User: The target is an HTH marR-type domain-containing protein: MVRPNFEPFIALADKAARALRDDMIASGHRAGFPELALSHSAVFSTLGPEGARAADMAARVGITRQSMGEVVRDLVRLGIVEMVEDPSDRRAKLVRYTGYGEKVAQAGFDHIIALEKELAAECGAADLETARKVLGRVREMLTPDPA

The starting nanobody, numbered sequentially along its chain, is: DVQLVESGGGLVQAGGSLRVSCAASGRTSFTQAMGWFRQAPGKEREFVAAIIWIGRSTYYADSVKGRFTISRDSAKNTVYLQMNSLKPEDTAVYYCAAIEGYVLLSDHLENQVDYWGQGTQVTVSS

Folding the sequences together gives this model.
């Protein structure tokens, strides 16, 4: 039996999340996308096929609009996303994947599947499922009721 | 918020086919996957099939593999479940589900679901 970890749950969760994000970026580099950076995960974790406003993505991941704007501009430069007119409001722009960007995102989803198998093998499927349950309960307890 | 509306349920004889649809509306910008679950009376809700929005990767419960096909129409934000070779055991309320953020497609997707539809009844008579 290993000794209990004395770190507060918040510190453990933050460190685990950071390690997972770093691993995602490293996998992208191995898959042939060497220009990916950790900051780009703010878009890959939120953006769907319809596109999203940068401000909405910023709010969802908890960073400033300025920071998200910088991430989006970098991804536009890399040819991963593009800005298109929002059909519901012609004065607004949506961030949307390019065809190349969809390939990058697909590589990320493929890695998630592979990592889940590795985690189940390393930690045991039952323990991994318990960890998911605990994290879900934490979210439910601490998230204000949705509007 | 995302609203999910199922349609296409009904009564069908064993061996028959049926297609159910789920239309998503509202703030769907963050949807990463959609899928189907089902619940028979007195049983727990179970995973049926799911599709990831990017790349169109699909996953099926073992009980429906080879008989059911999930697909999507990205222009309409609609997911379909084509159900062939239906059995009385497929009788259930079929629920559409939407997932935002990172997603793991597996038999245990239920805890990842952010939005549920109201359900559509599928009844397979012998």
């Amino acid at each position: 039996m290993v000794r209990p970890n004395f770190e507060p749950f918040i510190a453990l969760a933050d460190k685990a999340a950071r390690a997972l994000r770093d691993d995602m970026i490293a996998s992208g580099h191995r898959a042939g996308f060497p220009e990916l950076a950790l900051s780009h995960s703010a878009v890959f974790s939120t953006l769907g096929p319809e596109g999203a406003r940068a401000a909405d993505m910023a709010a969802r991941v908890g960073i400033t609009r300025q920071s998200m704007g910088e991430v989006v501009r970098d991804l536009v430069r890399l040819g991963i996303v593009e800005m298109v007119e929002d059909p519901s409001d012609r004065r607004a722009k949506l961030v949307r994947y390019t065809g190349y960007g969809e390939k990058v995102a697909q590589a990320g989803f493929d890695h998630i599947i592979a990592l889940e198998k590795e985690l189940a093998a390393e930690c045991g499927a039952a323990d991994l499922e318990t960890a998911r349950k605990v994290l879900g309960r934490v979210r439910e307890m601490l998230t204000p009721d949705p509007a | 918020d995302v609203q999910l509306v199922e349609s296409g349920g009904g009564l069908v004889q064993a061996g028959g086919s049926l297609r159910v649809s789920c239309a998503a509306s509202g703030r769907t910008s963050f949807t990463q996957a959609m899928g189907w679950f089902r619940q028979a009376p007195g049983k727990e809700r179970e995973f049926v099939a799911a599709i990831i929005w990017i790349g169109r990767s699909t996953y099926y419960a073992d009980s429906v593999k080879g008989r059911f096909t999930i697909s999507r129409d990205s222009a309409k934000n609609t997911v379909y479940l084509q159900m062939n070779s239906l059995k009385p055991e497929d009788t259930a309320v079929y629920y559409c589900a939407a997932i935002e953020g990172y997603v793991l497609l597996s038999d245990h997707l239920e805890n990842q679901v952010d939005y549920w539809g109201q359900g559509t009844q599928v009844t397979v008579s012998s």

Expert: All structures and outcomes here are computed predictions, with no confirmation by experiment.

User: What does Ile54Arg in the binder's CDR2 do?

Expert: This mutant is predicted to bind more weakly than the starting design, which remains the reference. A hydrophobic side chain becomes long and charged, but neither design is placed reliably on the target, so contacts cannot explain the loss.

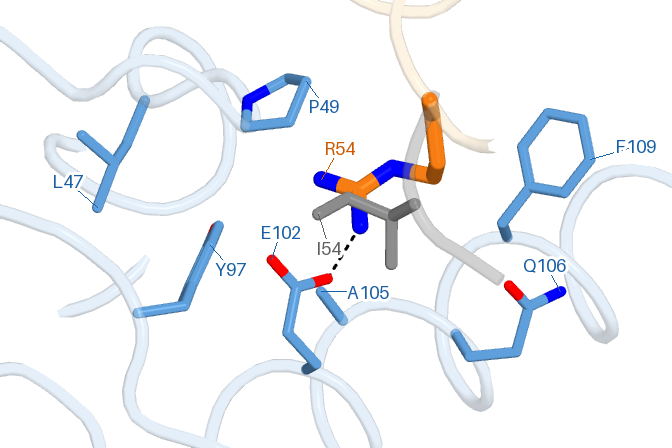
Ile54Arg near target Pro49, Tyr97 and Glu102, with the old side chain gray, the new one orange and target residues blue. Dashes in these pictures mark polar contacts in a single prediction; the discussion ignores those that don't recur across predictions.

User: What about Trp53Phe, next door?

Expert: Predicted binding is about the same, so the change is not kept. With either size of aromatic ring, the binder's placement is uncertain.

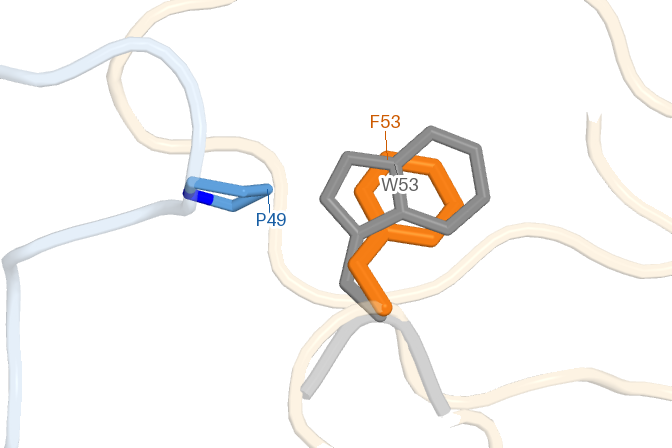
Trp53Phe beside target Pro49.

User: And Thr28Tyr in CDR1?

Expert: It is predicted to impair binding. A small polar residue becomes a bulky aromatic one, but there is no dependable structure to show why that hurts.

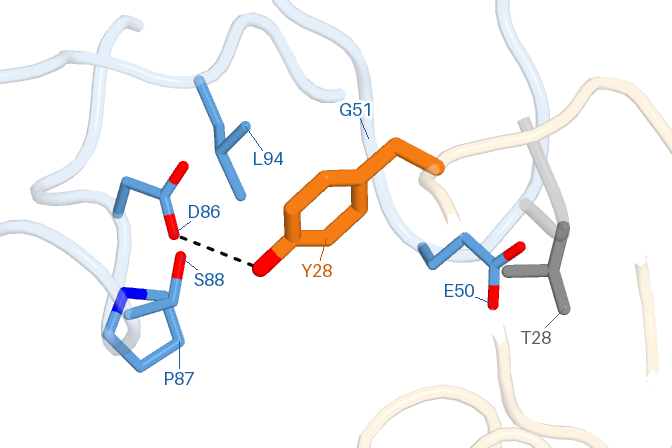
Thr28Tyr near target Glu50, Gly51 and Pro87, with the old binder laid onto the new pose.

User: How does Ile52Val in CDR2 fare?

Expert: It is predicted to bind worse. Valine is one carbon smaller, though with the docking still unsettled, no particular contact can be blamed.

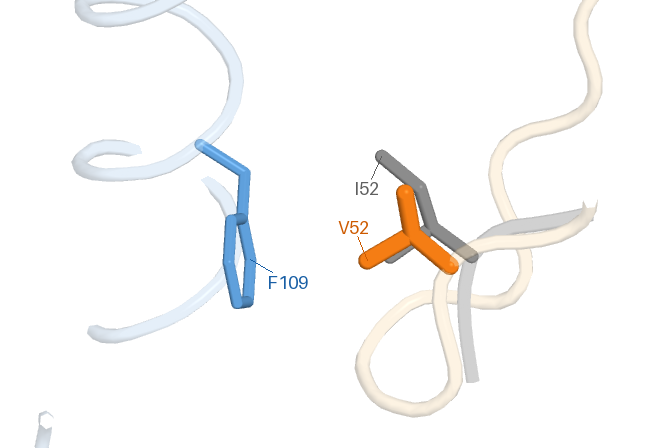
Ile52Val beside target Phe109.

User: And Glu100Val in CDR3?

Expert: That is a predicted loss, so the starting design is still the reference. The change removes a negative charge, but neither version gives trustworthy contacts.

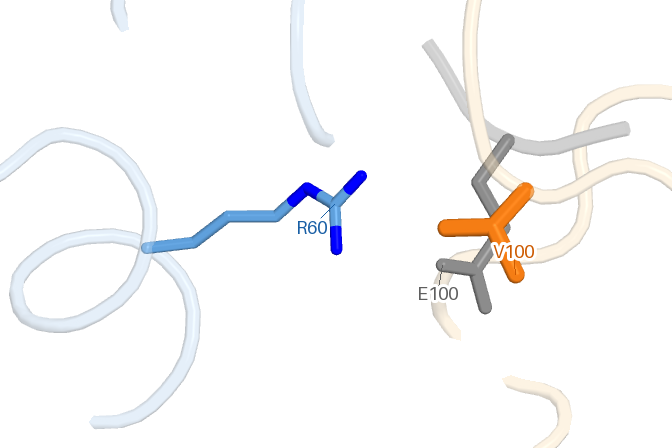
Glu100Val beside target Arg60.

User: What happens with Leu104Ser, also in CDR3?

Expert: This mutant is predicted to bind more tightly and becomes the reference. The binder now takes up a credible position, with Ser104 against target Glu116. A small polar side chain plausibly suits that acidic neighbour better than greasy leucine.

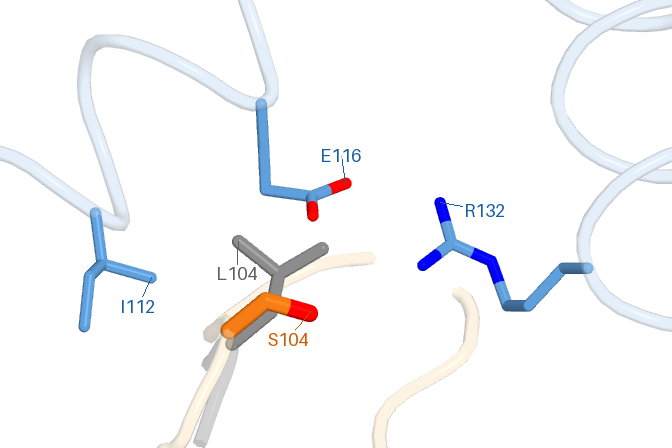
Leu104Ser near target Ile112, Glu116 and Arg132.

User: What does Trp53Phe do on this background?

Expert: Here it is predicted to improve binding, and it is carried forward. Both rings rest on target Pro49, so the visible differences lie elsewhere: binder Ile54 meets target Gln106, and framework Arg72 forms a salt bridge with target Glu50. The smaller ring may let the binder settle differently. Since the same change was neutral before Ser104, its value depends on context.

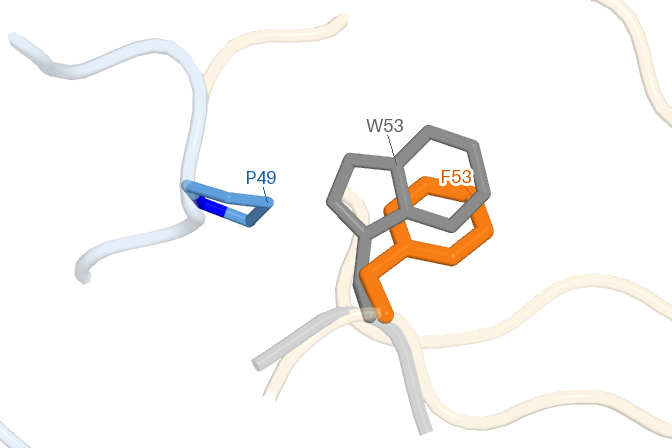
Trp53Phe with target Pro49.

User: What about Phe30Glu in CDR1?

Expert: Predicted binding is far weaker. In the reference, Phe30 nestles among target Thr46, Ala52, Asp56, Met57 and Arg60, whereas the mutant has no reliable placement. Glutamate probably cannot replace the ring's broad nonpolar surface, even with an arginine nearby.

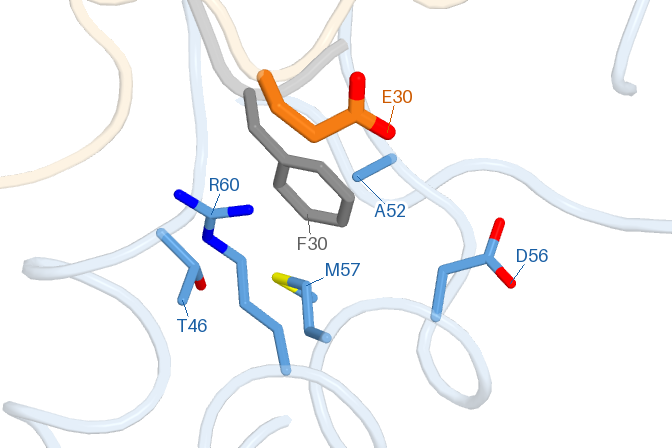
Phe30Glu laid onto the earlier design's pose, among target Thr46, Ala52, Asp56, Met57 and Arg60.

User: And Ile52Tyr in CDR2?

Expert: It gives a large predicted gain and joins Ser104 and Phe53 in the reference. Isoleucine touched only target Phe109. Tyrosine keeps that contact, adds Gln106 and hydrogen bonds to the backbone of Ala105, so its reach and hydroxyl seem well suited to this target helix.

Other binder residues adjust. Gln32 moves a hydrogen bond from the backbone of target Thr46 to that of Phe44, and leans on Leu47 instead of Phe109. Binder Ser57 now touches target Phe109, while binder Ile54 leaves target Gln106.

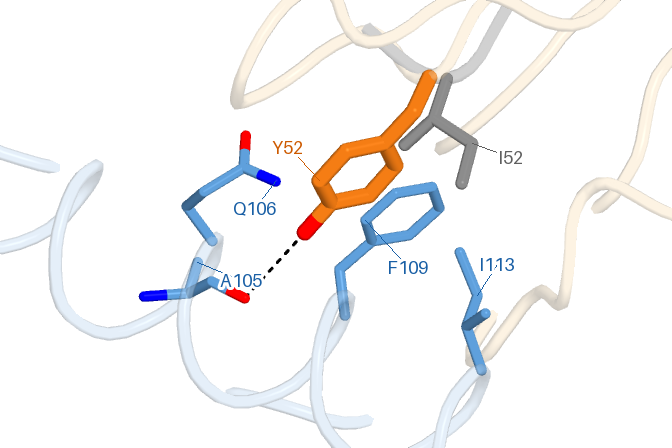
Ile52Tyr with target Ala105, Gln106, Phe109 and Ile113.

User: What does Tyr102Leu in CDR3 do?

Expert: It is predicted to bind about as well, and the reference keeps tyrosine. Leucine retains contact with target Ser45 and Ile112 but gives up Met24 and Phe44, and binder Gln32 stops resting on target Leu47. Those lost contacts appear to contribute little.

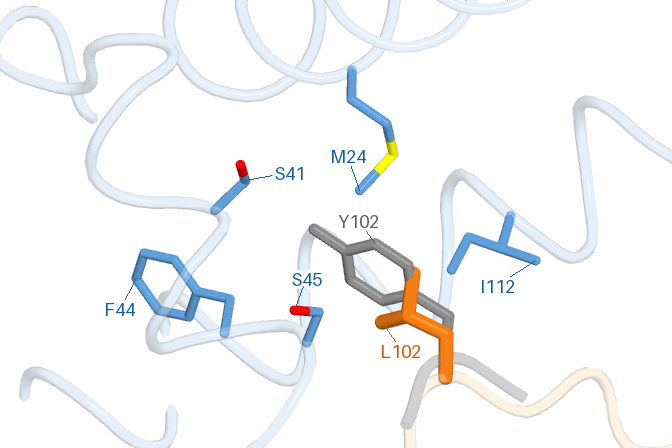
Tyr102Leu among target Met24, Phe44, Ser45 and Ile112.

User: And Leu105Val, further along that loop?

Expert: This mutant is predicted to bind much more weakly. Leucine lies against target Phe109, while the shorter valine touches Ile113 instead, and binder Tyr59 picks up contact with Phe109. Binder Tyr52 also loses its hydrogen bond to target Ala105.

Packing of binder Gln32 on target Leu47 and binder Tyr102 on target Met24 disappears too, but the previous mutant tolerated similar losses. The disturbance around target Phe109 and Ala105 is therefore the likelier cause.

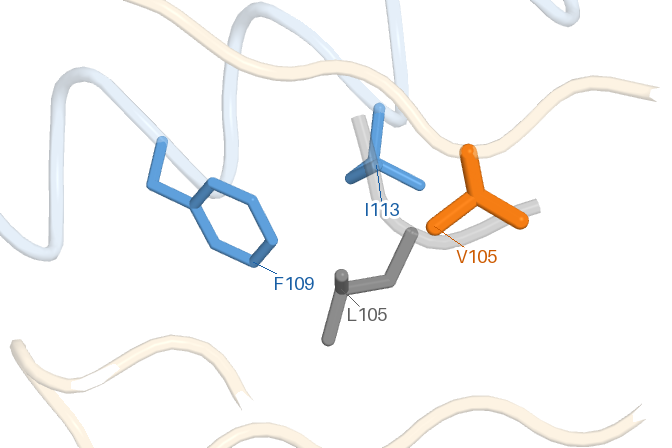
Leu105Val with target Phe109 and Ile113.

User: How about Ser57Phe in CDR2?

Expert: Predicted binding is weaker. Phenylalanine still touches target Phe109 but cannot make serine's hydrogen bond to Gln106. Binder Tyr52 loses its bond to target Ala105, and binder Gln32 loses both its bond to target Phe44 and its packing against Leu47. The large ring may crowd this area.

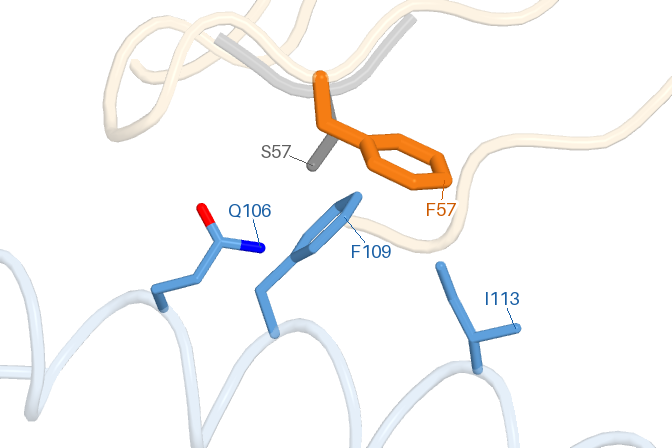
Ser57Phe near target Gln106, Phe109 and Ile113.

User: And Asn111Thr in CDR3?

Expert: Predicted binding is essentially unchanged, so asparagine stays. It only grazes target Glu129, and threonine makes no lasting contact, which suggests a peripheral position. Binder Gln32 again loses its packing against target Leu47 without evident cost.

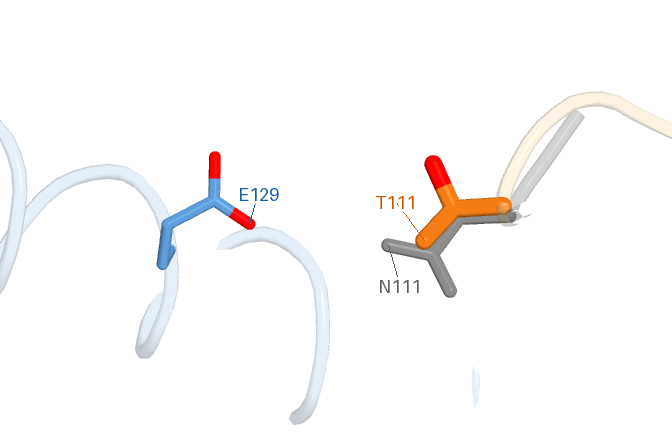
Asn111Thr near target Glu129.

User: What does Phe30Gln do in CDR1?

Expert: It is predicted to bind far worse. Without the ring against target Thr46, Asp56, Met57 and Arg60, the binder no longer docks convincingly. Neutral glutamine fares like glutamate, which points to the missing ring more than to charge.

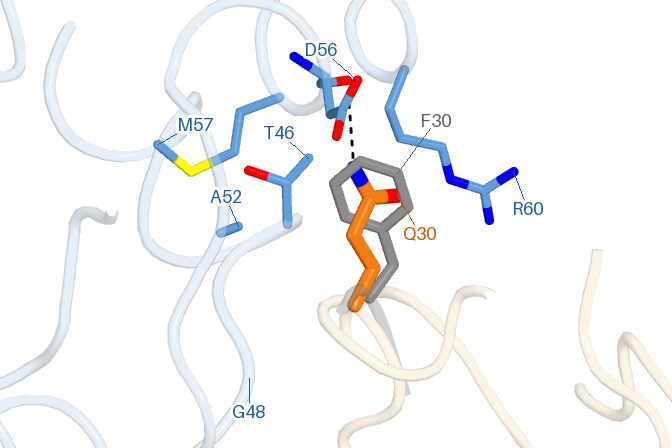
Phe30Gln among target Thr46, Asp56, Met57 and Arg60.

User: What about Gln32Glu in the same loop?

Expert: That is a large predicted loss. Gln32 hydrogen bonds to the backbone of target Phe44 and Leu47, while the mutant's placement is uncertain. Glutamate has nearly the same shape, but it cannot donate a hydrogen bond, and its charge would probably sit poorly beside backbone carbonyls.

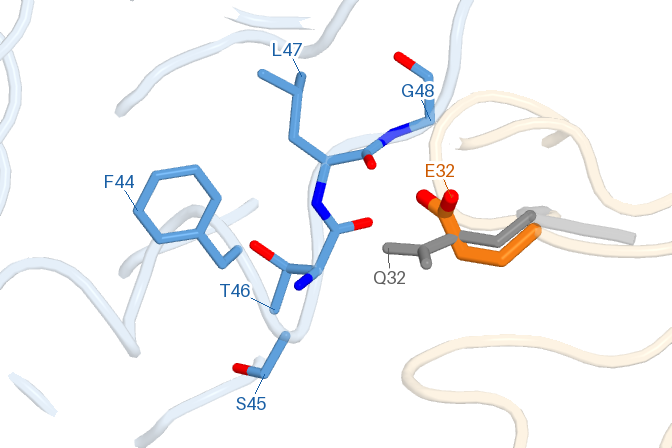
Gln32Glu laid onto the earlier design's pose, beside target Phe44 through Gly48.

User: And Gln32Phe?

Expert: It is predicted to impair binding severely. The ring touches target Ser45, Thr46, Leu47, Gly48 and Phe109, but cannot make glutamine's hydrogen bonds. Binder Tyr52 loses its bond to target Ala105, and binder Ser57 and Tyr102 part from target Phe109 and Met24, respectively.

New hydrogen bonds from binder Ser29, Gly55 and Tyr102 to target Gly51, Gln106 and Phe44, in that order, do not compensate. Both changes at position 32 suggest that the amide matters more than added packing.

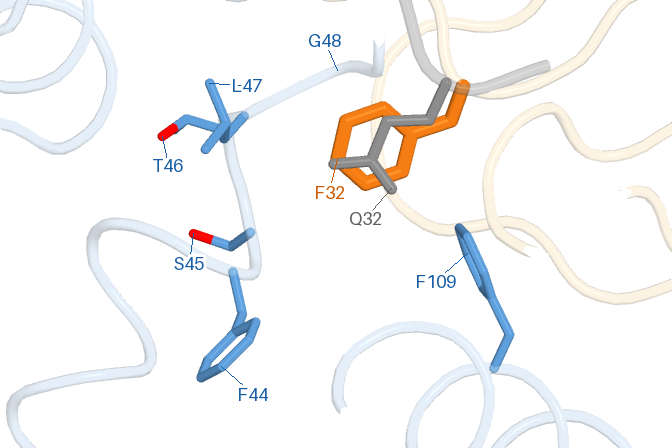
Gln32Phe beside target Phe44 through Gly48 and Phe109.

User: Which design comes out best overall?

Expert: Ile52Tyr/Trp53Phe/Leu104Ser is predicted to bind far more tightly than the start, with moderate confidence in its modelled interface. Its sequence is: DVQLVESGGGLVQAGGSLRVSCAASGRTSFTQAMGWFRQAPGKEREFVAAIYFIGRSTYYADSVKGRFTISRDSAKNTVYLQMNSLKPEDTAVYYCAAIEGYVSLSDHLENQVDYWGQGTQVTVSS

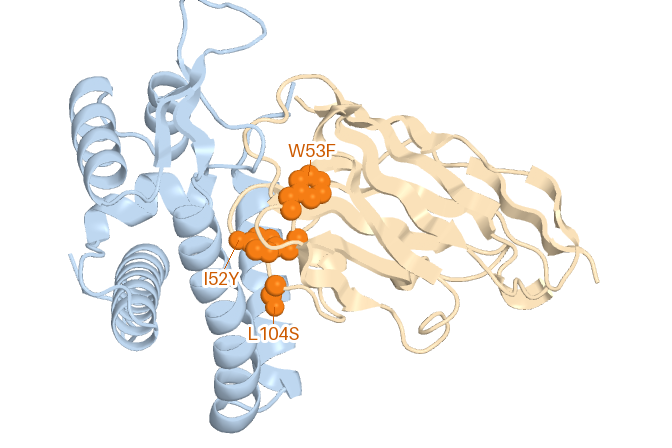
The final complex, with the target pale blue, the binder pale orange and the Ile52Tyr/Trp53Phe/Leu104Ser side chains as orange spheres.

User: What does this target want from a binder?

Expert: In CDR1, the predictions favor phenylalanine at 30 for the patch around target Met57, and glutamine at 32 for the backbone of target Phe44 and Leu47. Around target Phe109, they favor tyrosine at binder position 52, a small hydrogen-bonding serine at 57 and leucine's reach at 105. Phenylalanine at 53 suits target Pro49, given a small polar serine at 104 beside target Glu116.

They also favor keeping binder Thr28, Ile54 and Glu100. In the final model, these respectively hydrogen bond to target Glu50, lie against Pro49 and Tyr97, and form a salt bridge with Arg60, although their replacements were tried only on the starting design.

Positions 102 and 111 tolerate the changes tried. The predictions argue against trading the ring at 30 for a polar side chain, replacing the amide at 32, shortening 52 or 105, or putting a bulky ring at 57.